# Minibinder variants against glutathione transferase

The target was a metazoan glutathione transferase, possibly a single domain of it.

Target sequence: MAAEKELIKLGYWMTRGLAQSIRLLLKYTGTEFENITYTRAEAPSFSTEEWTSVKHTLGLPFPNIPYLIDRDIKITQSNAILAYLGCKYNLCYGLQK

Starting binder sequence: SMMERITRAFEKMSIEQNVDLFDQMAKRPGIVEKTKNMLRLMFRTYRKAGDTEKFEALKKQAAKYPDFAEVLREAN

Co-folded model of the target and the binder:
Amino acid sequence: MAAEKELIKLGYWMTRGLAQSIRLLLKYTGTEFENITYTRAEAPSFSTEEWTSVKHTLGLPFPNIPYLIDRDIKITQSNAILAYLGCKYNLCYGLQK
Amino acid sequence: SMMERITRAFEKMSIEQNVDLFDQMAKRPGIVEKTKNMLRLMFRTYRKAGDTEKFEALKKQAAKYPDFAEVLREAN
Repeated sequence: MAAEKELIKLGYWMTRGLAQSIRLLLKYTGTEFENITYTRAEAPSFSTEEWTSVKHTLGLPFPNIPYLIDRDIKITQSNAILAYLGCKYNLCYGLQK
Repeated sequence: SMMERITRAFEKMSIEQNVDLFDQMAKRPGIVEKTKNMLRLMFRTYRKAGDTEKFEALKKQAAKYPDFAEVLREAN
């Protein structure tokens, strides 16, 4: 049985928001990823239950969205995610000798 | 530019987030050179900003890993 490539997972609301830069970077680098979206309930509750019900089940050290899972790398906060991907794909100009 | 976004991210992240990001990458085999590059950029960012707390916290965490001794020596 052939081993399957495990895709990077990006989780966020079904909006552009804080994840837009991350999605654009992944597309720019040609990186295939699993786009996991969550939806808020409509008014009047605006419930986030779809997210909060799984929030603490994902193994995230700092549970939040957006989140990124790249096998054993599990990070949250859009800034940290952007930094990780930028460095992974050599977009940190001037760092190599 | 992407470089500016990345350096701004390092400046905005808490000490705990910075250490955790580095630590997760440091534990992953096969990306040591990428982790070194990230660490160099973090040190340069915090030195330029005068952020001694983040700089020292990151040094302390990196010292736990032999792979980063060269980068630590460069940062001094």

All structures, and each mutation's effect on binding, were computed rather than measured.

## 1. Met38Trp/Arg44Met

In the modelled complex, Met38Trp/Arg44Met bound less favorably than the starting design, which remained the reference. On binder helix 3, Trp38 lay against target Cys87 as methionine had, adding bulk without a new partner. Arg44 had only grazed target Leu95, and Met44 made no lasting contact. Binder Arg28 also lost its hydrogen bond to target Tyr84, suggesting a wider disturbance.

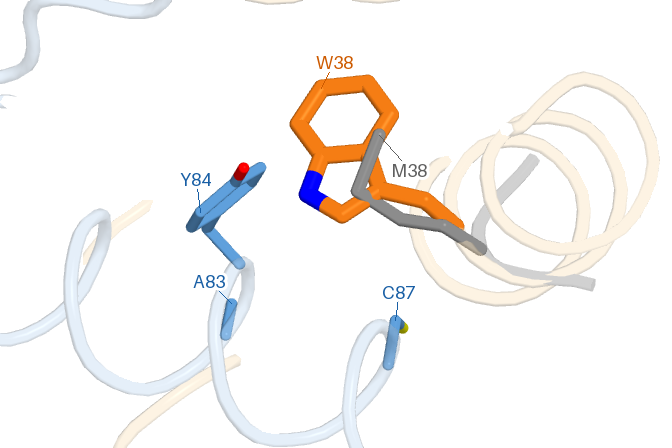
Met38Trp beside target Ala83, Tyr84 and Cys87, with the old side chain gray, the new one orange and target residues blue. These views use one predicted model apiece and draw its polar contacts as dashes; the text counts only contacts that most of the models share.

## 2. Ala9Ser/Met13Ser

The Ala9Ser/Met13Ser variant was predicted to bind worse than the reference. On binder helix 1, Ser9 kept alanine's contact with target Asn79 and added hydrogen bonds to the backbone of Asn79 and Ala80. In the following loop, Ser13 lost methionine's packing against both residues. The new bonds apparently did not repay that loss.

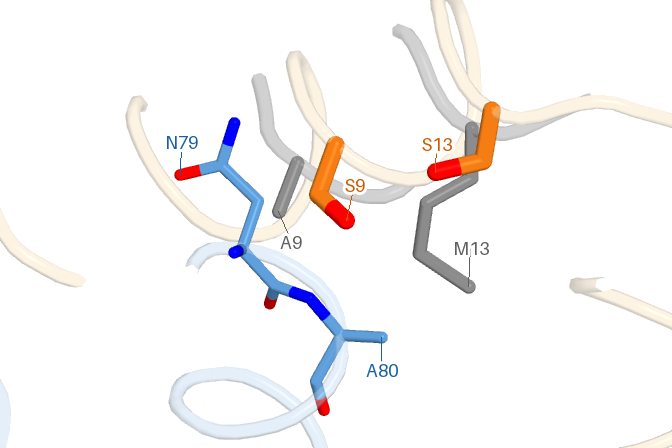
Ala9Ser/Met13Ser with target Asn79 and Ala80.

## 3. Gln24Asp/Arg28Asp

Gln24Asp/Arg28Asp was predicted to reduce affinity sharply. Gln24, on binder helix 2, had hydrogen-bonded to the backbone of target Lys74. Arg28, in the next loop, had formed salt bridges with target Asp70 and Asp72. The variant could not be placed reliably, but its two new carboxylates would plausibly be repelled by this acidic patch.

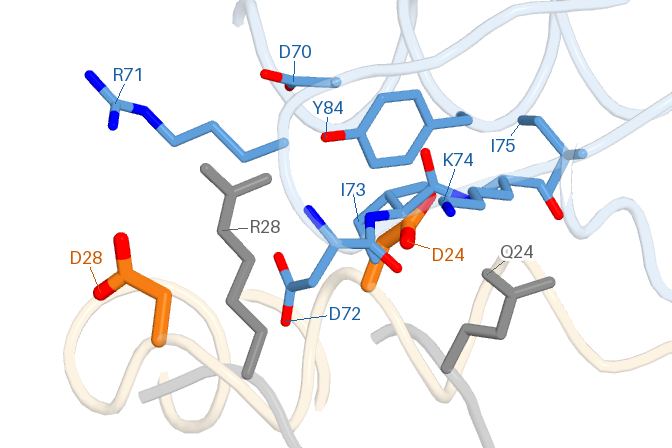
Gln24Asp/Arg28Asp overlaid on the reference pose, with target Asp70 through Ile75 and Tyr84.

## 4. Gln24His/Arg28Asn

The binder received Gln24His/Arg28Asn, and the computed outcome was a steep decline, with no dependable binding geometry. These replacements are largely neutral, so repulsion alone seems unlikely to explain both results at this pair. Losing glutamine's hydrogen bond, or arginine's reach and charge, would fit both.

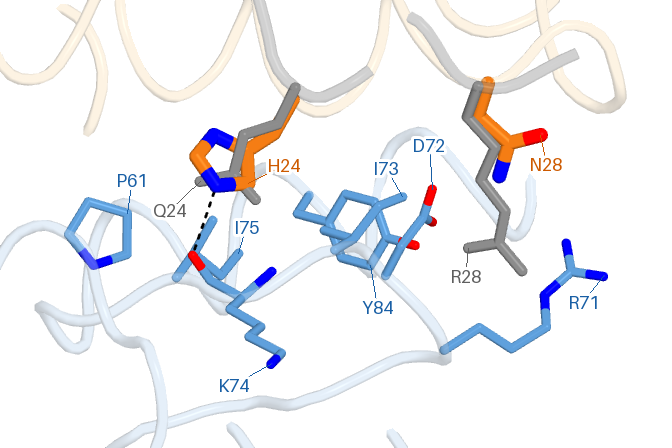
Gln24His/Arg28Asn near target Asp72, Lys74 and Tyr84.

## 5. Phe10Leu/Met38Thr

With Phe10Leu/Met38Thr, the binder was expected to bind far less avidly. Binder Phe10, on helix 1, had rested on target Ala83, and binder Met38 on target Cys87. Smaller side chains may have left this face of the target helix poorly covered, although the modelled complex was too uncertain to show it.

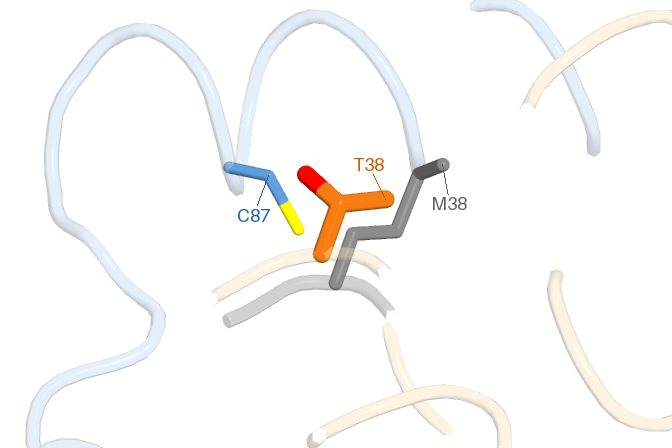
Met38Thr beside target Cys87.

## 6. Met13Trp/Met25Gln

In simulations, Met13Trp/Met25Gln bound far less favorably than the reference and found no convincing position. Binder Met13 had covered target Asn79 and Ala80, while Met25, on binder helix 2, had touched target Tyr84. A rigid indole might not fit the first site, and a polar amide might suit the second poorly.

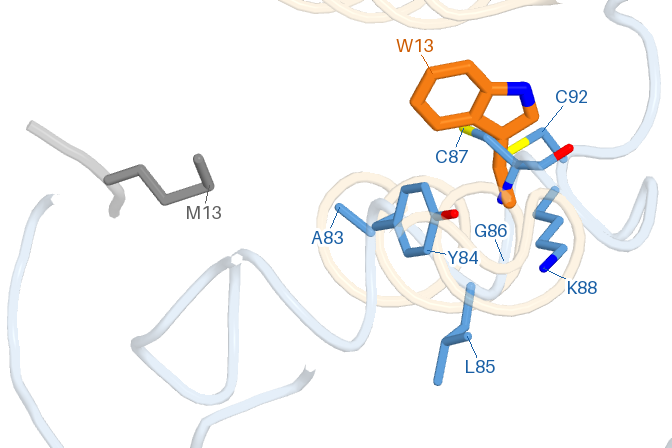
Met13Trp superimposed on the reference pose, with target Ala83 through Lys88 and Cys92.

## 7. Ile6Glu/Leu21Phe

The Ile6Glu/Leu21Phe variant was modelled as binding worse. Ile6, on binder helix 1, had contacted target Ala83, Gly86 and Cys92, of which Glu6 kept only Ala83. On binder helix 2, Phe21 retained leucine's contacts with target Ile75 and Tyr84 and added Ala80. Putting a charge on a largely nonpolar surface may have outweighed any benefit from the ring.

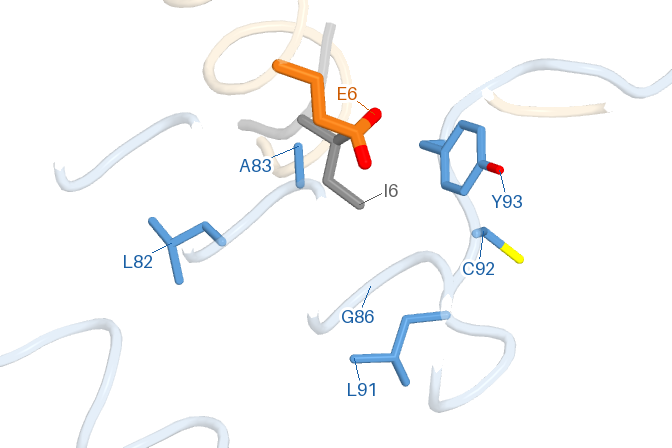
Ile6Glu among target Leu82, Ala83, Gly86, Leu91, Cys92 and Tyr93.

## 8. Glu16Asp/Met25Gln

Compared with the reference, Glu16Asp/Met25Gln was predicted to lower affinity greatly. On binder helix 2, Glu16 had leaned on target Phe62, which the shorter Asp16 scarcely reached. Binder Gln25 still met target Tyr84, but with a more polar side chain. Both variants containing Met25Gln fared badly, hinting that methionine suits this site better, though neither isolated the mutation.

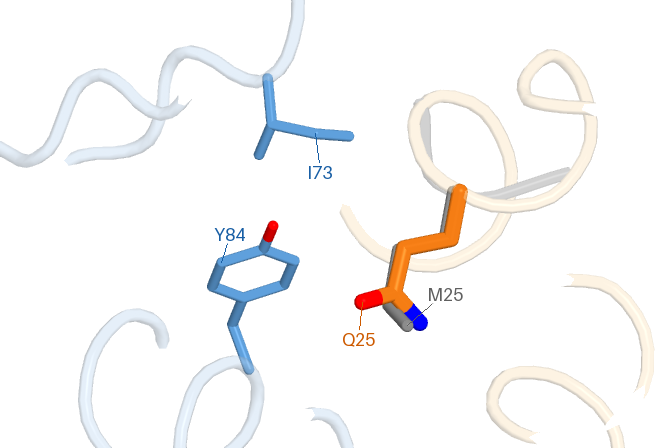
Met25Gln with target Ile73 and Tyr84.

## 9. Met13Tyr/Glu16Met

Met13Tyr/Glu16Met was introduced, and predicted binding fell steeply. The original residues had contacted target Asn79 and Ala80, and Phe62, respectively, but the variant gave no trustworthy complex. Like tryptophan, tyrosine may be too bulky at binder position 13, although removing the charge at position 16 could also have mattered.

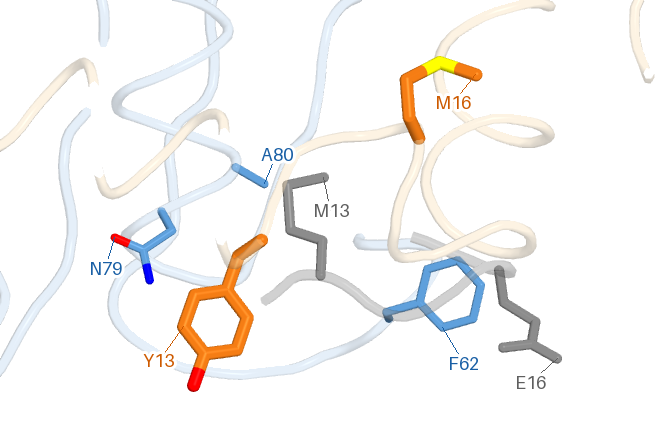
Met13Tyr/Glu16Met with target Phe62, Asn79 and Ala80.

## 10. Asp20Gly/Glu70Asp

With Asp20Gly/Glu70Asp, the binder was expected to hold the target less tightly. Gly20 lost aspartate's packing against target Phe62 and may also have loosened binder helix 2, since glycine favors helices poorly. Binder position 70, on helix 5, made no persistent target contact in either form.

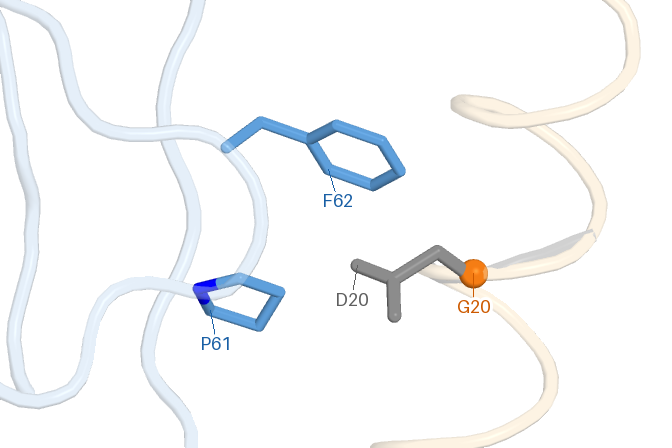
Asp20Gly near target Pro61 and Phe62.

## 11. Glu70Asp/Glu74Ser

In the modelled complex, Glu70Asp/Glu74Ser bound about as favorably as the reference, and it was not carried forward. Neither position on binder helix 5 engaged the target steadily before or after. The tolerance of Glu70Asp here suggests that Asp20Gly caused the previous decline.

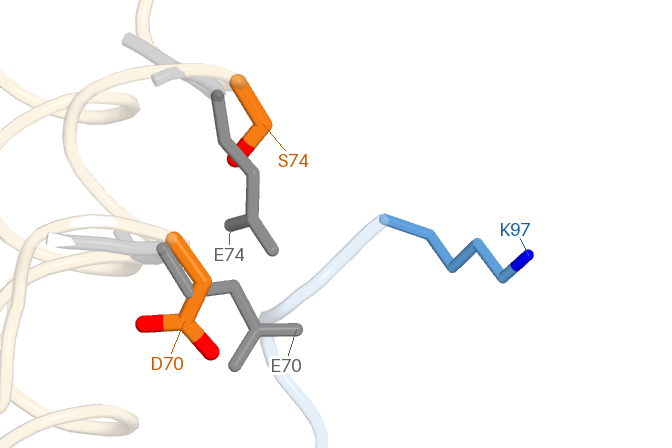
Glu70Asp/Glu74Ser with target Lys97.

## 12. Asn18Ala/Leu41Phe

The Asn18Ala/Leu41Phe variant was predicted to bind better and became the reference. On binder helix 3, Leu41 had touched target Cys92, and the larger Phe41 reached Tyr93 in the same target loop as well. Binder position 18 had no stable target contact either way, but alanine may have steadied helix 2. Either mutation could have contributed.

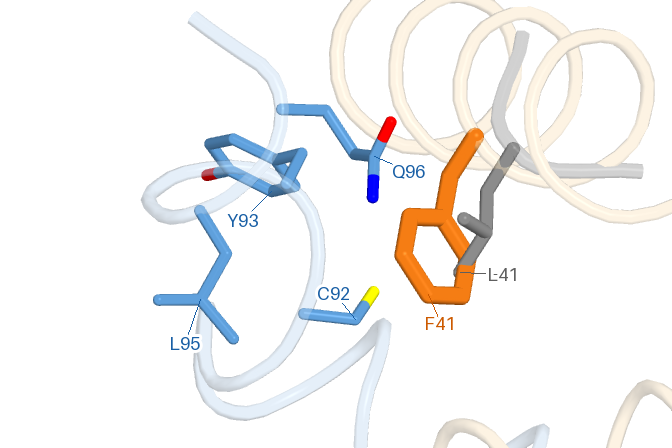
Leu41Phe with target Cys92, Tyr93, Leu95 and Gln96.

## 13. Phe10Val/Met13Lys

Phe10Val/Met13Lys was predicted to weaken affinity greatly relative to the new reference, leaving the binder's placement unresolved. Binder Phe10 had covered target Ala83 and Cys92, and binder Met13 had covered target Asn79, Ala80 and Ala83. Valine offers less surface and lysine brings a charge, so both plausibly undermined this mostly nonpolar packing.

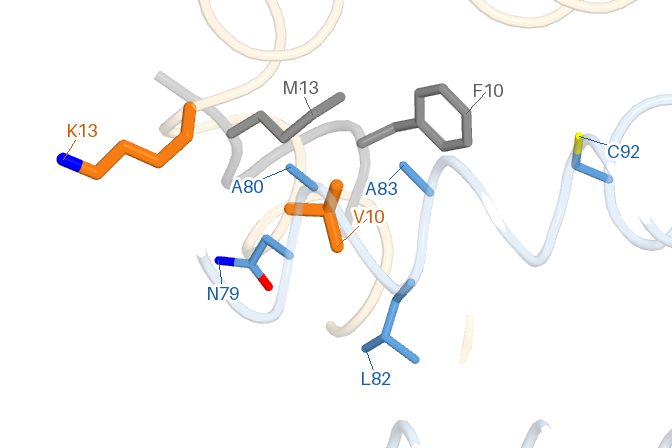
Phe10Val/Met13Lys overlaid on the reference pose, with target Asn79, Ala80, Leu82, Ala83 and Cys92.

## 14. Ala9Gly/Phe41Leu

The binder received Ala9Gly/Phe41Leu, and the computed outcome was a decline. Binder Ala9 had sat against target Asn79 and Leu82, whereas glycine only brushed Asn79. Restoring binder Leu41 kept target Cys92 but gave up Tyr93. This fits a useful role for Phe41, although glycine in helix 1 could equally explain the loss.

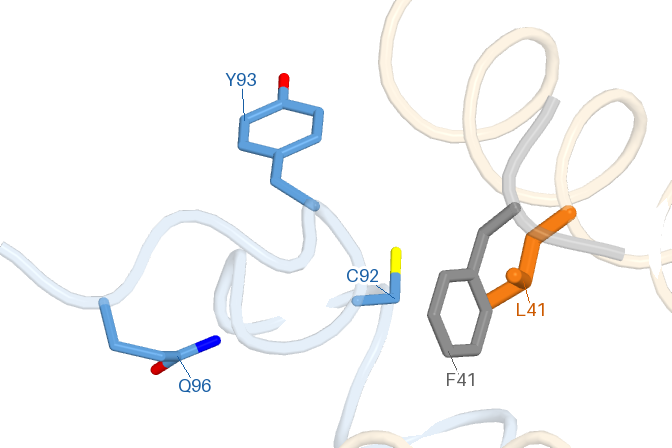
Phe41Leu with target Cys92, Tyr93 and Gln96.

## 15. Asp20Arg/Lys34Arg

With Asp20Arg/Lys34Arg, the binder was expected to bind more avidly, and both mutations joined Asn18Ala/Leu41Phe in the reference. Binder Arg20 lay against target Phe62 as aspartate had, and a long cationic side chain may suit that ring better. On binder helix 3, Lys34 had hydrogen-bonded to target Asn90 and the Lys88 backbone. Arg34 instead packed against target Cys87 and Lys88, close to the latter's like charge. These mixed changes did not clearly explain the gain.

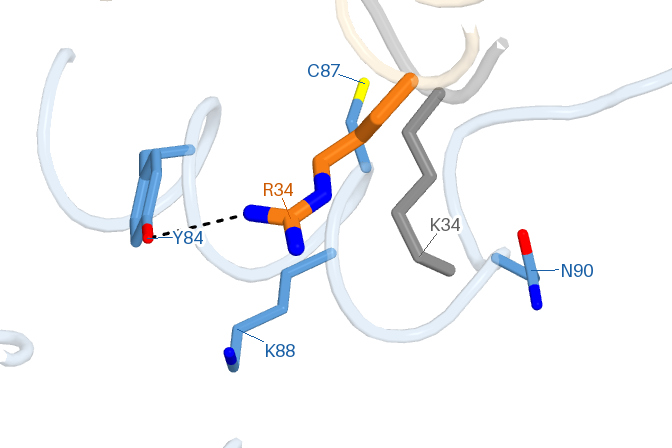
Lys34Arg with target Tyr84, Cys87, Lys88 and Asn90.

## 16. Ser14Asp/Met25Tyr

In simulations, Ser14Asp/Met25Tyr bound far less favorably than the updated reference. Binder position 14, in the loop after helix 1, had no regular target partner in either form, and Tyr25 met target Tyr84 as methionine had. Binder Arg28 lost its packing against target Asp72, but the contacts offered little else to explain so large a drop.

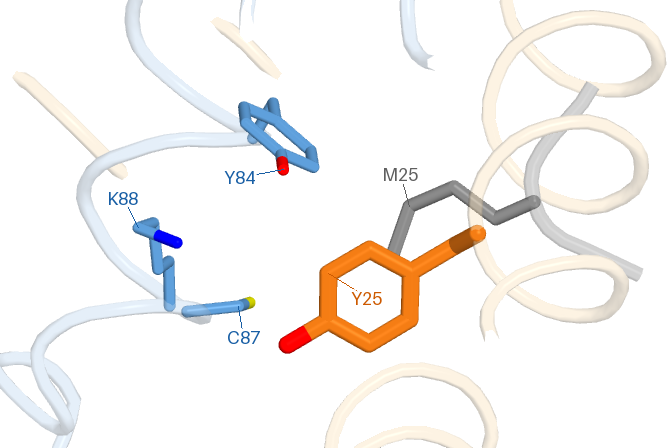
Met25Tyr beside target Tyr84, Cys87 and Lys88.

## 17. Ser14Asp/Gln17Asn

Ser14Asp/Gln17Asn was predicted to reduce affinity severely, and no reliable arrangement emerged. Gln17, on binder helix 2, had rested against target Gln77, while binder Ser14 had made no sustained contact. Shortening the amide side chain may have altered the fit, or Asp14 may have disturbed the loop carrying binder Met13.

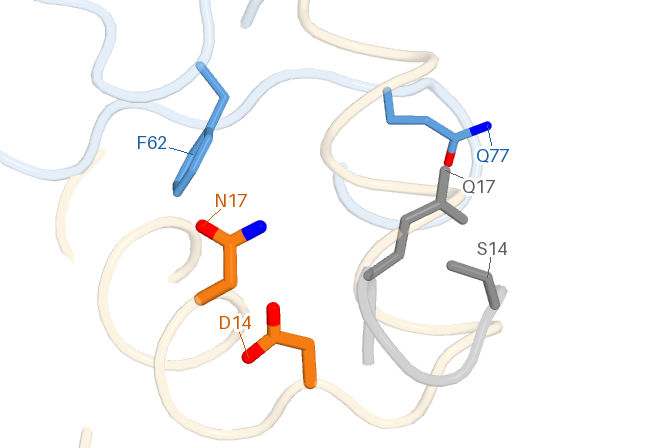
Ser14Asp/Gln17Asn superimposed on the reference pose, with target Phe62 and Gln77.

## 18. Gln17Asn/Met25Tyr

Gln17Asn/Met25Tyr was introduced, and the computed outcome was a large decline. Binder Asn17 kept target Gln77 and added Ala80. Binder Tyr25 kept target Tyr84, added Cys87 and hydrogen-bonded to the backbone of Tyr84 and Lys88. However, binder Met13 lost target Ala80, and binder Arg28 again lost its packing against target Asp72. The new contacts may have displaced more useful ones.

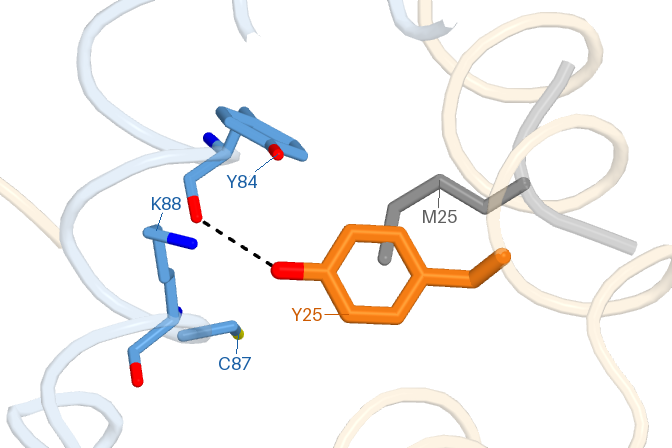
Met25Tyr with target Tyr84, Cys87 and Lys88.

## Final design and target preferences

The best design was variant 15, which carried Asn18Ala/Asp20Arg/Lys34Arg/Leu41Phe. It was predicted to bind far better than the starting design, and its interface was modelled with confidence.

Final sequence: SMMERITRAFEKMSIEQAVRLFDQMAKRPGIVERTKNMLRFMFRTYRKAGDTEKFEALKKQAAKYPDFAEVLREAN

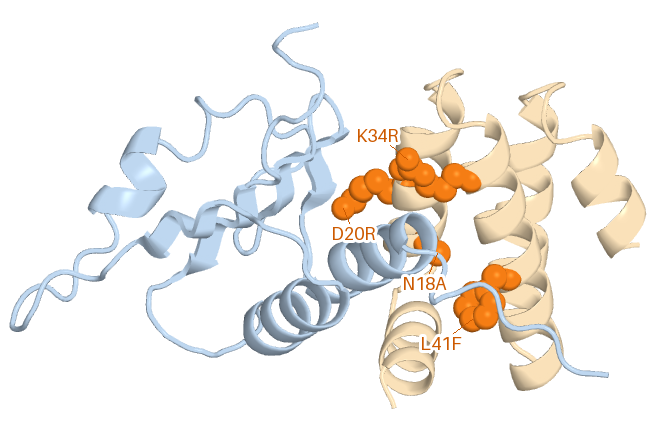
The final complex, with the target pale blue, the binder pale orange and side chains that differ from the start as orange spheres.

The predictions favored mostly nonpolar coverage of the target helix from Asn79 to Lys88 and the loop after it. Binder Ile6, Ala9, Phe10, Met13, Met25, Met38 and Phe41 supplied this, while binder Met2 covered target Leu24, Leu25 and Tyr28. Flexible methionine was preferred in every comparison at positions 13, 25 and 38, and an aromatic ring at 10 and 41.

Around this core, the predictions favored long polar side chains on the binder: Gln17 against target Gln77, Arg20 against target Phe62, Gln24 bonded to the target Lys74 backbone, Arg28 paired with target Asp72, and Arg34 against target Cys87 and Lys88.

They disfavored variants with charge at binder positions 6, 13 or 14, glycine at 9 or 20, aromatic bulk at 13, 25 or 38, or shorter side chains at 10, 17, 24 and 28. Extra hydrogen bonds did not ensure better predicted binding. Because all mutations came in pairs, each single-position preference remains an inference.